The target is the negative modulator of initiation of replication from Aliivibrio fischeri: MKTIEVDEELYRFIASQTQHIGESASDILRRLLMQSSPSDLAVSAPVEVQKKGIVVSKDAGKEASVDRVKAVRTLLISDEFSALDKAIDRFLTVLSELYKIDSKAFSEATEVKGRTRVYFADNQETLIASGKTTKPREIVGTPFWVITNTNTNRKRHMVELLMERMGFQHDLTEKVCAAI

The starting design, a 93-residue minibinder, is our first baseline: SREIRMLEVMIRNADEIIAMLSKGSSEAEVKAGHNQMDRVVMPRADAYGIDDEMDDLEAQLEDAKTPEGKKRLLREMKAVLQKRLEEAKAAAQ

This is the structural model for those sequences.
């Protein structure tokens, strides 16, 4: 057994990739580095509706869920997305694409409020009224608005919550958040 | 109370970053202070109901280019924390 020195950010990232109780760092790294694509494993639909109803998906949604995963991966590798320089632009683009991929799930996911703040609304006025400096922006191609008075980590958290509510699996959600 | 103690910690964190900027600390040291703010201060802002104001200031701080601009924004964040601290102390009486 060999050891390597990693900084704290990389260490936390590796630990965050744990999918099984008792999984070693070697297991995590082997999965991430020595396989061609994590999405091939995700095709087994780890967020399958059969995981006892935590995922809000219908049976037809399983095949659409695979298509949703493919659409998200296509966005992440696209030249258009890669060319965006600012976190806010990547954030808004991710939101627009998530709606395009599954507008019903998106709309349902936005109906639940955050703990103390309203993140999404179908009109600007609701978001203006929800705080002092919310800076609402239209999500292009959708009927929704989103607050943007947030740093990059908050934007990532908002996407994480939304994608979890839309039923995306954890590892894909983490990849999208890291791309913002 | 725990809220009061945590608000004091959050204020101290802001003061530490201001001090680093005033000393001309390295970019790596200032970045480490910013990362600590993001992990320590910002999550607690949600718990204390000041997240709208703190989030806006942190977003501006992320975009700020100069030490003077960053210090100004950190002082504004500190003022939000201090106001909440005084409110929490008054409520504890």
């Amino acid at each position: 057994m060999k050891t390597i020195e990693v900084d704290e950010e990389l260490y936390r990232f590796i630990a965050s990739q744990t999918q099984h109780i008792g999984e070693s760092a070697s297991d995590i790294l082997r999965r991430l580095l020595m396989q061609s694509s994590p999405s091939d494993l995700a095709v087994s639909a780890p967020v399958e509706v059969q995981k006892k109803g935590i995922v809000v998906s219908k049976d037809a949604g399983k095949e659409a869920s695979v298509d949703r995963v493919k659409a998200v991966r296509t966005l992440l590798i696209s030249d258009e997305f890669s060319a965006l320089d600012k976190a806010i632009d990547r954030f808004l683009t991710v939101l627009s694409e998530l709606y395009k991929i599954d507008s019903k799930a998106f709309s349902e996911a936005t109906e639940v409020k955050g703990r103390t703040r309203v993140y999404f609304a179908d009109n600007q006025e609701t978001l203006i009224a929800s705080g002092k400096t919310t800076k609402p922006r239209e999500i292009v191609g959708t009927p929704f608005w989103v607050i943007t008075n947030t740093n990059t980590n908050r934007k990532r958290h908002m996407v994480e919550l939304l994608m979890e509510r839309m039923g995306f699996q954890h590892d894909l959600t983490e990849k999208v958040c890291a791309a913002i | 109370s725990r809220e009061i103690r945590m608000l004091e910690v959050m204020i101290r964190n802001a003061d530490e970053i201001i001090a680093m900027l005033s000393k001309g600390s390295s970019e790596a040291e200032v970045k480490a202070g910013h990362n600590q703010m993001d992990r320590v201060v910002m999550p607690r802002a949600d718990a204390y109901g000041i997240d709208d104001e703190m989030d806006d200031l942190e977003a501006q701080l992320e975009d700020a280019k100069t030490p003077e601009g960053k210090k100004r924004l950190l002082r504004e964040m500190k003022a939000v924390l201090q106001k909440r601290l005084e409110e929490a102390k008054a409520a504890a009486q």

The site is polar and positively charged, with target residues R117, K132 and R154 and the hydrogen-bonding stretch from N149 to N153. The binder meets it mainly with acidic side chains on helix 3. All structures and binding outcomes here are computed predictions, not experimental measurements.

## Candidate 1

Does replacing the binder's D with Q at position 52 improve predicted binding?

Result: No, it is about the same, and the baseline stays. Glutamine gives up the salt bridge to target R117 but still hydrogen-bonds to the target backbone at K132, and now S130, which may compensate.

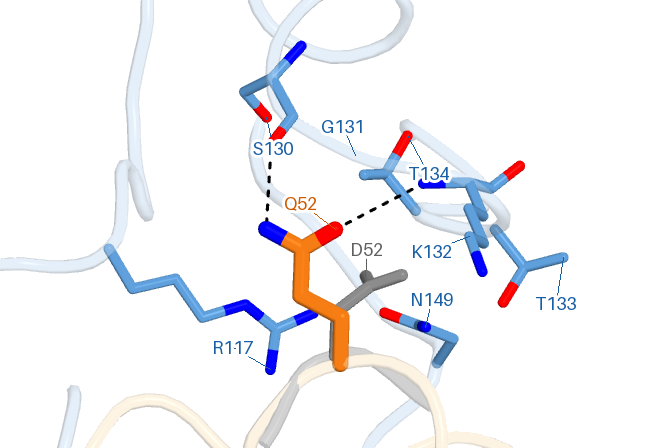
D to Q at position 52 near target R117 and K132, with the old side chain gray, the new one orange and target residues blue. In every panel, a dashed line is a polar contact in that particular model; some don't hold up in repeat predictions, and the text doesn't count them.

## Candidate 2

Would you expect D to T at position 51, D to I at position 56 and E to L at position 62 to help engagement?

Result: No, they should hinder it. The original acids contact target R117, K135 and T152, respectively. Losing polar partners may be costly, but the variant cannot be placed reliably enough to tell.

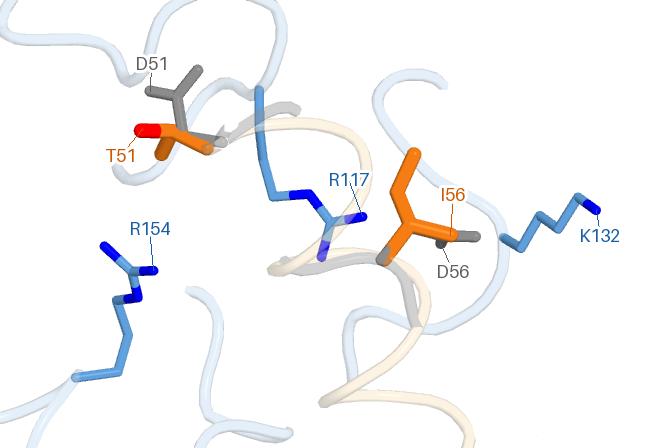
D to I at position 56 and D to T at position 51, overlaid in the new pose with target R117, K132 and R154.

## Candidate 3

Is binding impaired by D to E at position 52?

Result: No, predicted binding is preserved, and the baseline stands. The longer acid loses its salt bridge to target R117, perhaps offset by hydrogen bonds along the target backbone from K132 to T134.

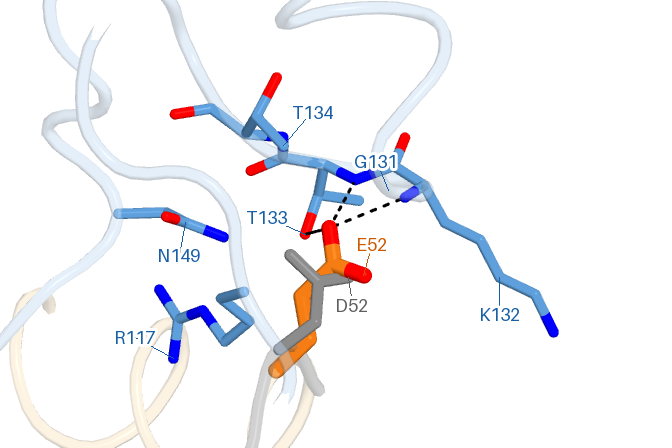
D to E at position 52, beside target R117 and G131 through T134.

## Candidate 4

Does D to Y at position 55 represent an improvement?

Result: No; modelled binding is neither better nor worse, so D55 stays. Tyrosine lies against target R117 and R154 instead of forming salt bridges. Binder D38 and E58 now pair with that R154, possibly covering the loss.

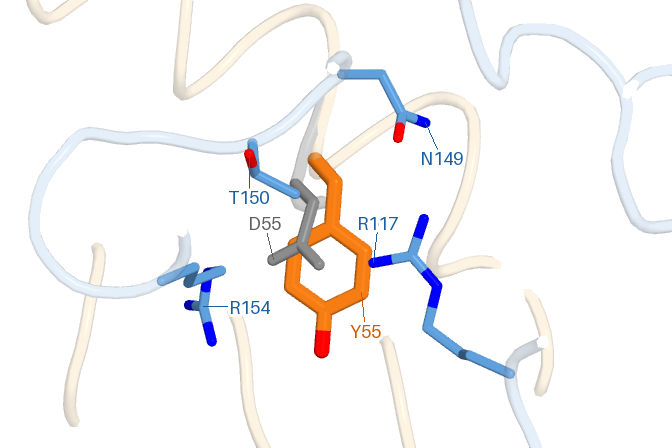
D to Y at position 55, near target R117 and R154.

## Candidate 5

Should R to E at position 2 and D to A at position 51 help the binder engage?

Result: No, predicted engagement seems unaffected, and the pair is set aside. The binder shifts and its E2 forms a salt bridge with target R30, though close to the like-charged target D27. The alanine only grazes target R117.

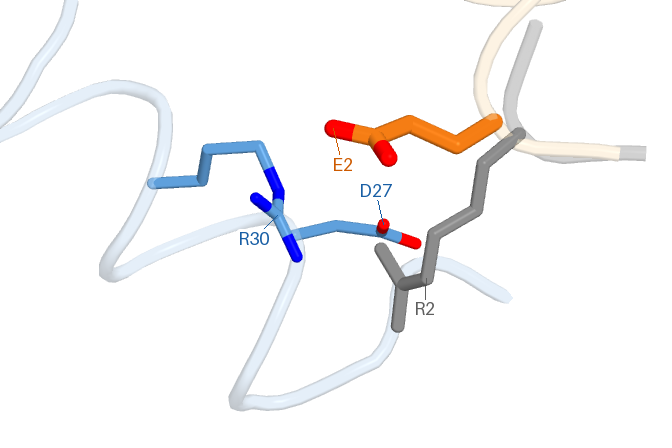
R to E at position 2, overlaid in the new pose with target D27 and R30.

## Candidate 6

Is binding impaired by R to E at position 2 alone?

Result: Not at all; predicted binding is enhanced, and this becomes the baseline. The pose moves, but neither side chain touches the target consistently, so contacts do not explain the gain.

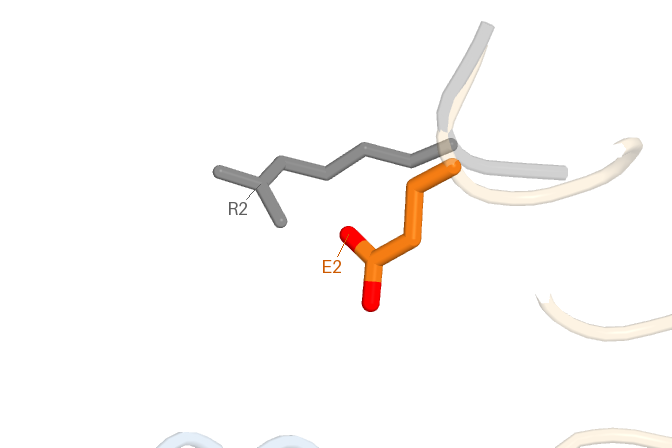
R to E at position 2, overlaid in the new pose, with no target residue close enough to draw.

## Candidate 7

Do E to Y at position 16 and D to L at position 56 improve binding?

Result: No, a large regression is predicted, with no dependable binding arrangement. Binder E16 has no regular partner, whereas D56 forms a salt bridge with target K135. Leucine cannot do that, although neither replacement is tested alone.

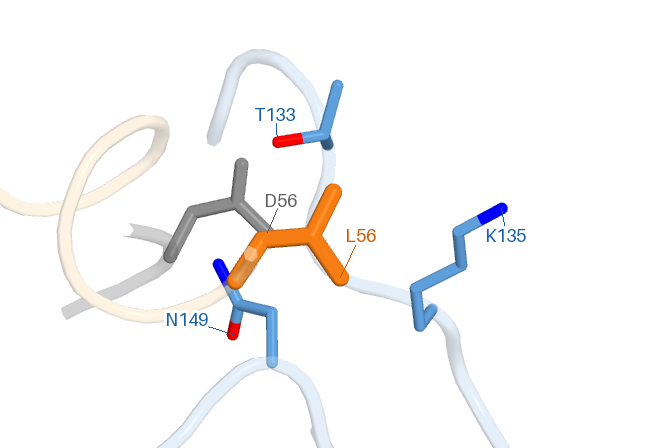
D to L at position 56, with target T133, K135 and N149.

## Candidate 8

Would you expect R to A at position 39, D to A at position 51 and E to G at position 58 to aid engagement?

Result: Yes, they should, and all three enter the baseline. In a shifted pose, binder A39 meets target A15, and binder R12 hydrogen-bonds to target Q19 and H20. Position 51 loses a salt bridge to target R117, and position 58 a hydrogen bond to target N151. Smaller side chains may together allow a better fit.

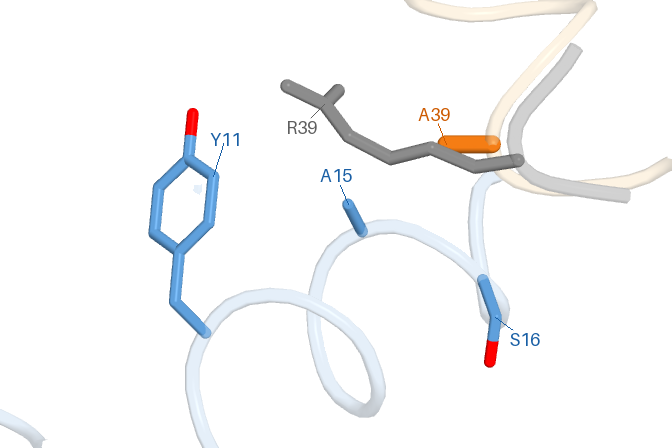
R to A at position 39, near target Y11, A15 and S16.

## Candidate 9

Does E to N at position 62 impair binding?

Result: Yes, it is predicted to. Glutamate hydrogen-bonds to both the backbone and side chain of target T152. The shorter, neutral asparagine hardly reaches it, suggesting that length, charge or both matter here.

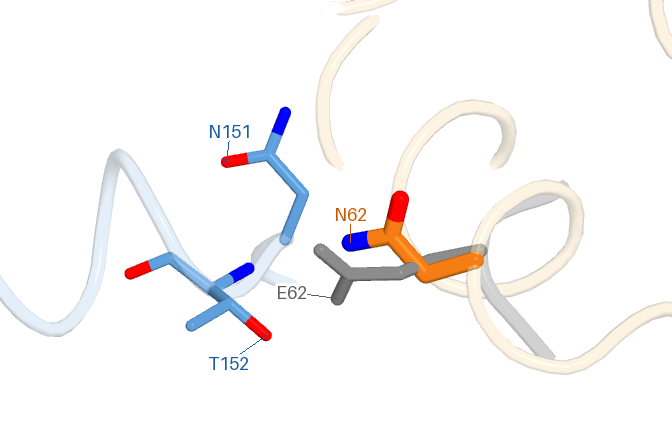
E to N at position 62, beside target N151 and T152.

## Candidate 10

Are M to G at position 6 and D to Q at position 55 an improvement?

Result: No; computed binding is similar, and the baseline holds. The methionine has only a faint contact to lose. Glutamine gives up the salt bridges to target R117 and R154 but hydrogen-bonds to the latter, which may suffice.

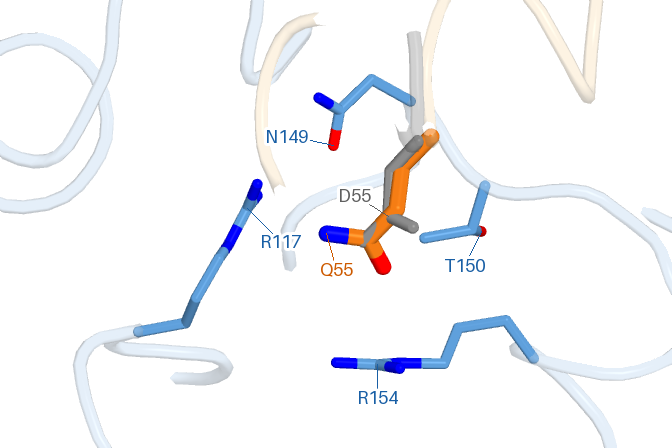
D to Q at position 55, near target R117 and R154.

## Candidate 11

Would R to L at position 12, V to Y at position 40 and D to L at position 46 help engagement?

Result: No, they are expected to hinder it. The binder moves, and position 12 trades hydrogen bonds with target Q19 and H20 for packing against target I4, V6 and L10. Binder Y40 and L46 also find nonpolar partners, apparently without repaying the lost contacts.

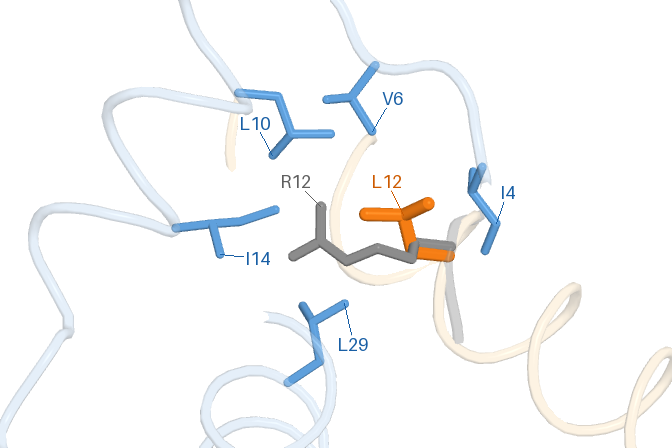
R to L at position 12, overlaid in the new pose with target I4, V6 and L10.

## Candidate 12

Is binding impaired by M to I at position 42 and A to M at position 45?

Result: Not at all; modelled binding is enhanced, and both are carried forward. On binder helix 2, isoleucine keeps contact with target N153 and R154 and adds H157. Methionine rests against target R154, which alanine scarcely reaches, and binder D46 gains a hydrogen bond to target Y119. Fuller packing plausibly explains the pair's benefit.

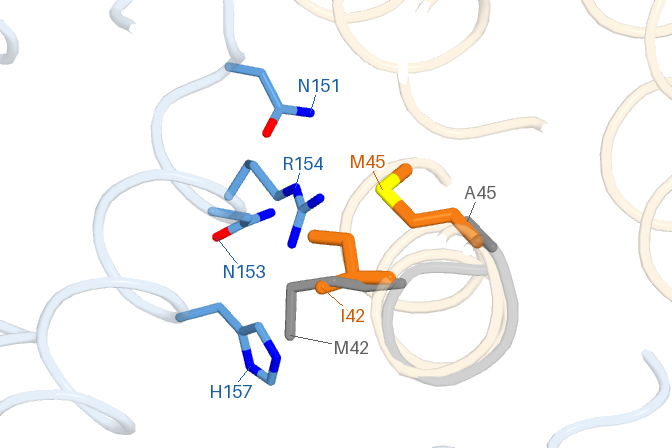
M to I at position 42 and A to M at position 45, near target N153, R154 and H157.

## Candidate 13

Does R to N at position 44 improve binding?

Result: Yes, a slight improvement is predicted, making this the baseline. The pose shifts, and this helix 2 position loses its hydrogen bond to the backbone of target S16. The contacts offer no clear reason for the gain.

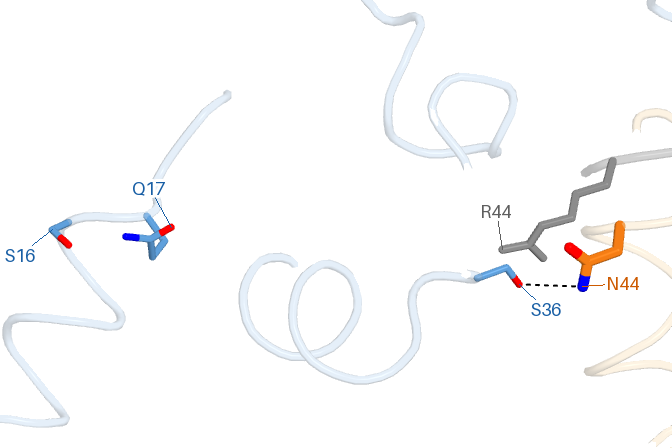
R to N at position 44, with target S16, Q17 and S36.

## Candidate 14

Would you expect P to L at position 43 and D to W at position 55 to help?

Result: No, they should greatly hinder engagement. Leucine finds target S16 and P46, while tryptophan forfeits the salt bridges to target R117 and R154. Binder N35 and D38 lose their hydrogen bonds to target N153, perhaps because the added bulk displaces the binder.

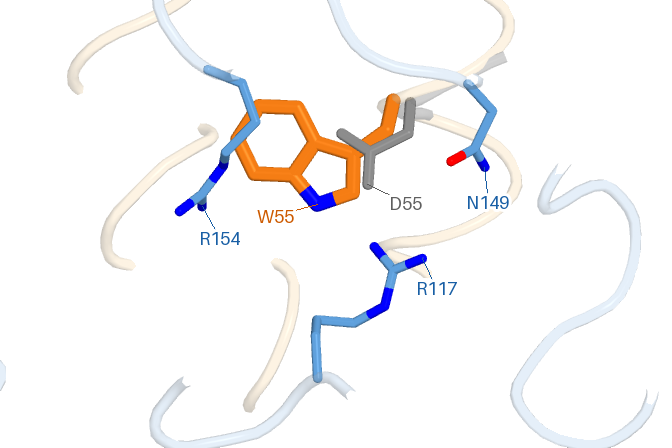
D to W at position 55, overlaid in the new pose with target R117, N149 and R154.

## Candidate 15

Is binding impaired by A to T at position 51, D to E at position 52 and L to V at position 73?

Result: Yes, predicted binding suffers. Position 51 loses its backbone hydrogen bond to target R117, and position 52 its salt bridge; position 73 has no stable contact. Glutamate alone is tolerated in candidate 3, so the cost may come from its companions or the changed baseline.

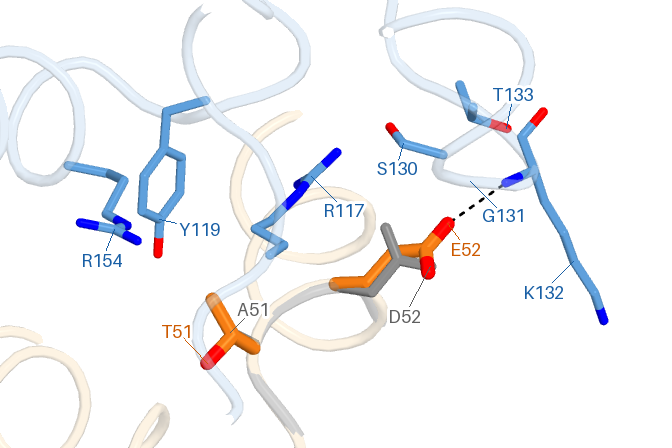
D to E at position 52 and A to T at position 51, overlaid in the new pose with target R117, G131 and K132.

## Candidate 16

Do D to Y at position 52 and E to H at position 62 improve binding?

Result: No, the computed regression is large. As the binder shifts, tyrosine leaves target K132 for T116, and histidine fails to keep the hydrogen bonds to target T152. Helix 3 appears to lose two anchors at once.

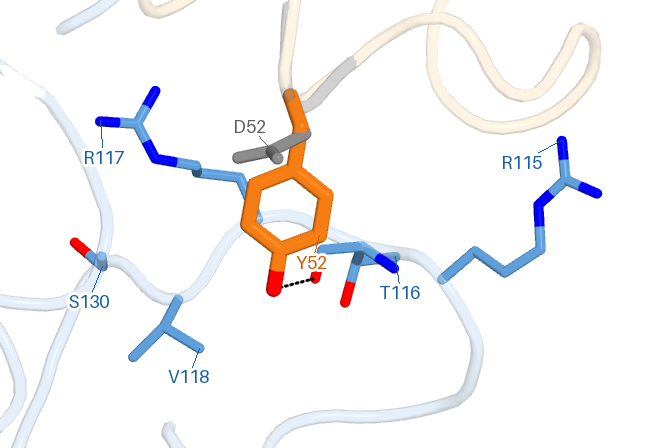
D to Y at position 52, overlaid in the new pose with target T116 and R117.

## Candidate 17

Should S to Y at position 25, H to Q at position 34 and D to P at position 52 help engagement?

Result: No, they are predicted to hinder it. The first two positions make no lasting target contact. Proline loses the salt bridge to target R117 and the hydrogen bond to target K132, and may also strain helix 3.

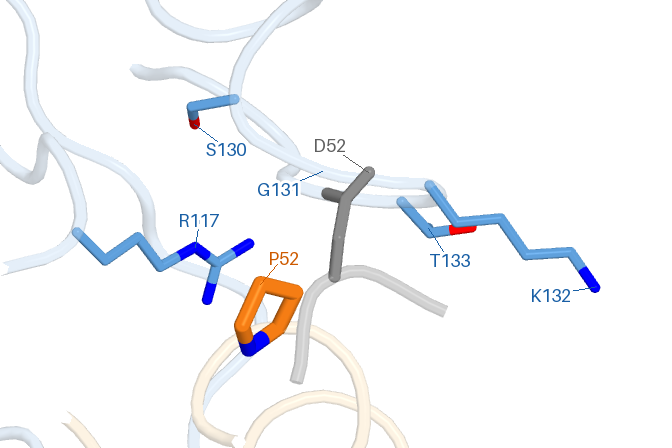
D to P at position 52, near target R117, G131 and K132.

## Candidate 18

Is binding impaired by E to W at position 2, D to S at position 46 and D to Y at position 55?

Result: Yes, modelled binding is severely impaired. Both aromatics pack extensively in an altered pose, but serine loses the hydrogen bond to target Y119 and the salt bridge to target R154. Tyrosine alone is tolerated in candidate 4, so the other replacements or the combination may be responsible.

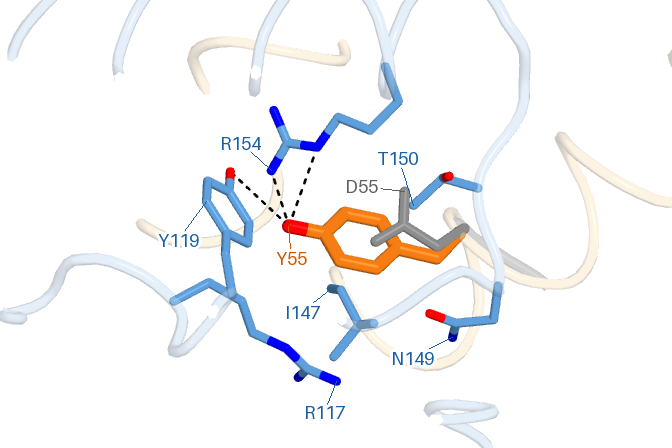
D to Y at position 55, overlaid in the new pose with target R117, Y119 and R154.

## Candidate 19

Does D to N at position 56 represent an improvement?

Result: No; predicted binding is essentially unchanged, and D56 stays. The similarly sized amide keeps the hydrogen bond to target N149 and adds one to target T133, suggesting that charge is dispensable here.

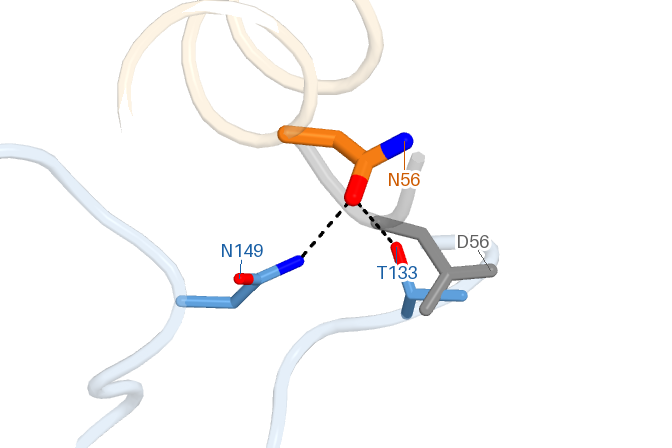
D to N at position 56, beside target T133 and N149.

## What the predictions favor

The best design is candidate 13, predicted to bind far better than the start: SEEIRMLEVMIRNADEIIAMLSKGSSEAEVKAGHNQMDAVVIPNMDAYGIADEMDDLGAQLEDAKTPEGKKRLLREMKAVLQKRLEEAKAAAQ

It carries the replacements that give the binder E2, A39, I42, N44, M45, A51 and G58.

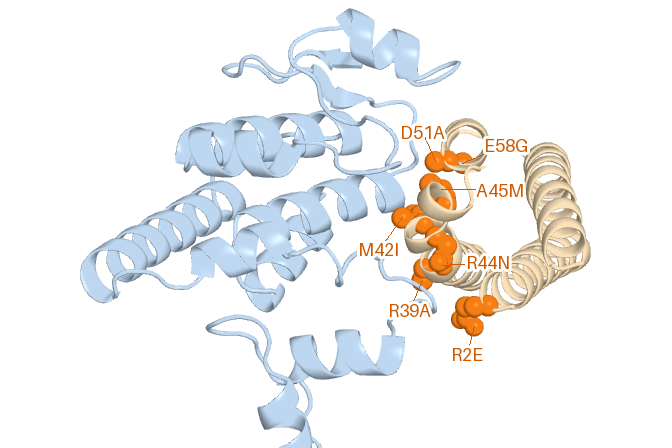
The final complex, with the target pale blue, the binder pale orange and side chains that differ from the start as orange spheres.

The predictions favor an acidic helix 3, with binder D52 engaging target R117 and the K132 backbone, binder D55 bridging target R117 and R154, and binder E62 reaching target T152. Position 52 tolerates glutamine or glutamate in the starting design, position 55 accepts tyrosine or glutamine in some settings, and position 56 suits a small polar side chain.

On helix 2, they favor nonpolar I42 and M45 against target R154, flanked by hydrogen bonds from binder N35 and D38 to target N153 and from binder D46 to target Y119. They disfavor a short, neutral residue at position 62, and combinations that remove the acid at 46 or put proline or tyrosine at 52, tryptophan at 55, or leucine or isoleucine at 56. Extra packing elsewhere is no reliable substitute for these polar contacts.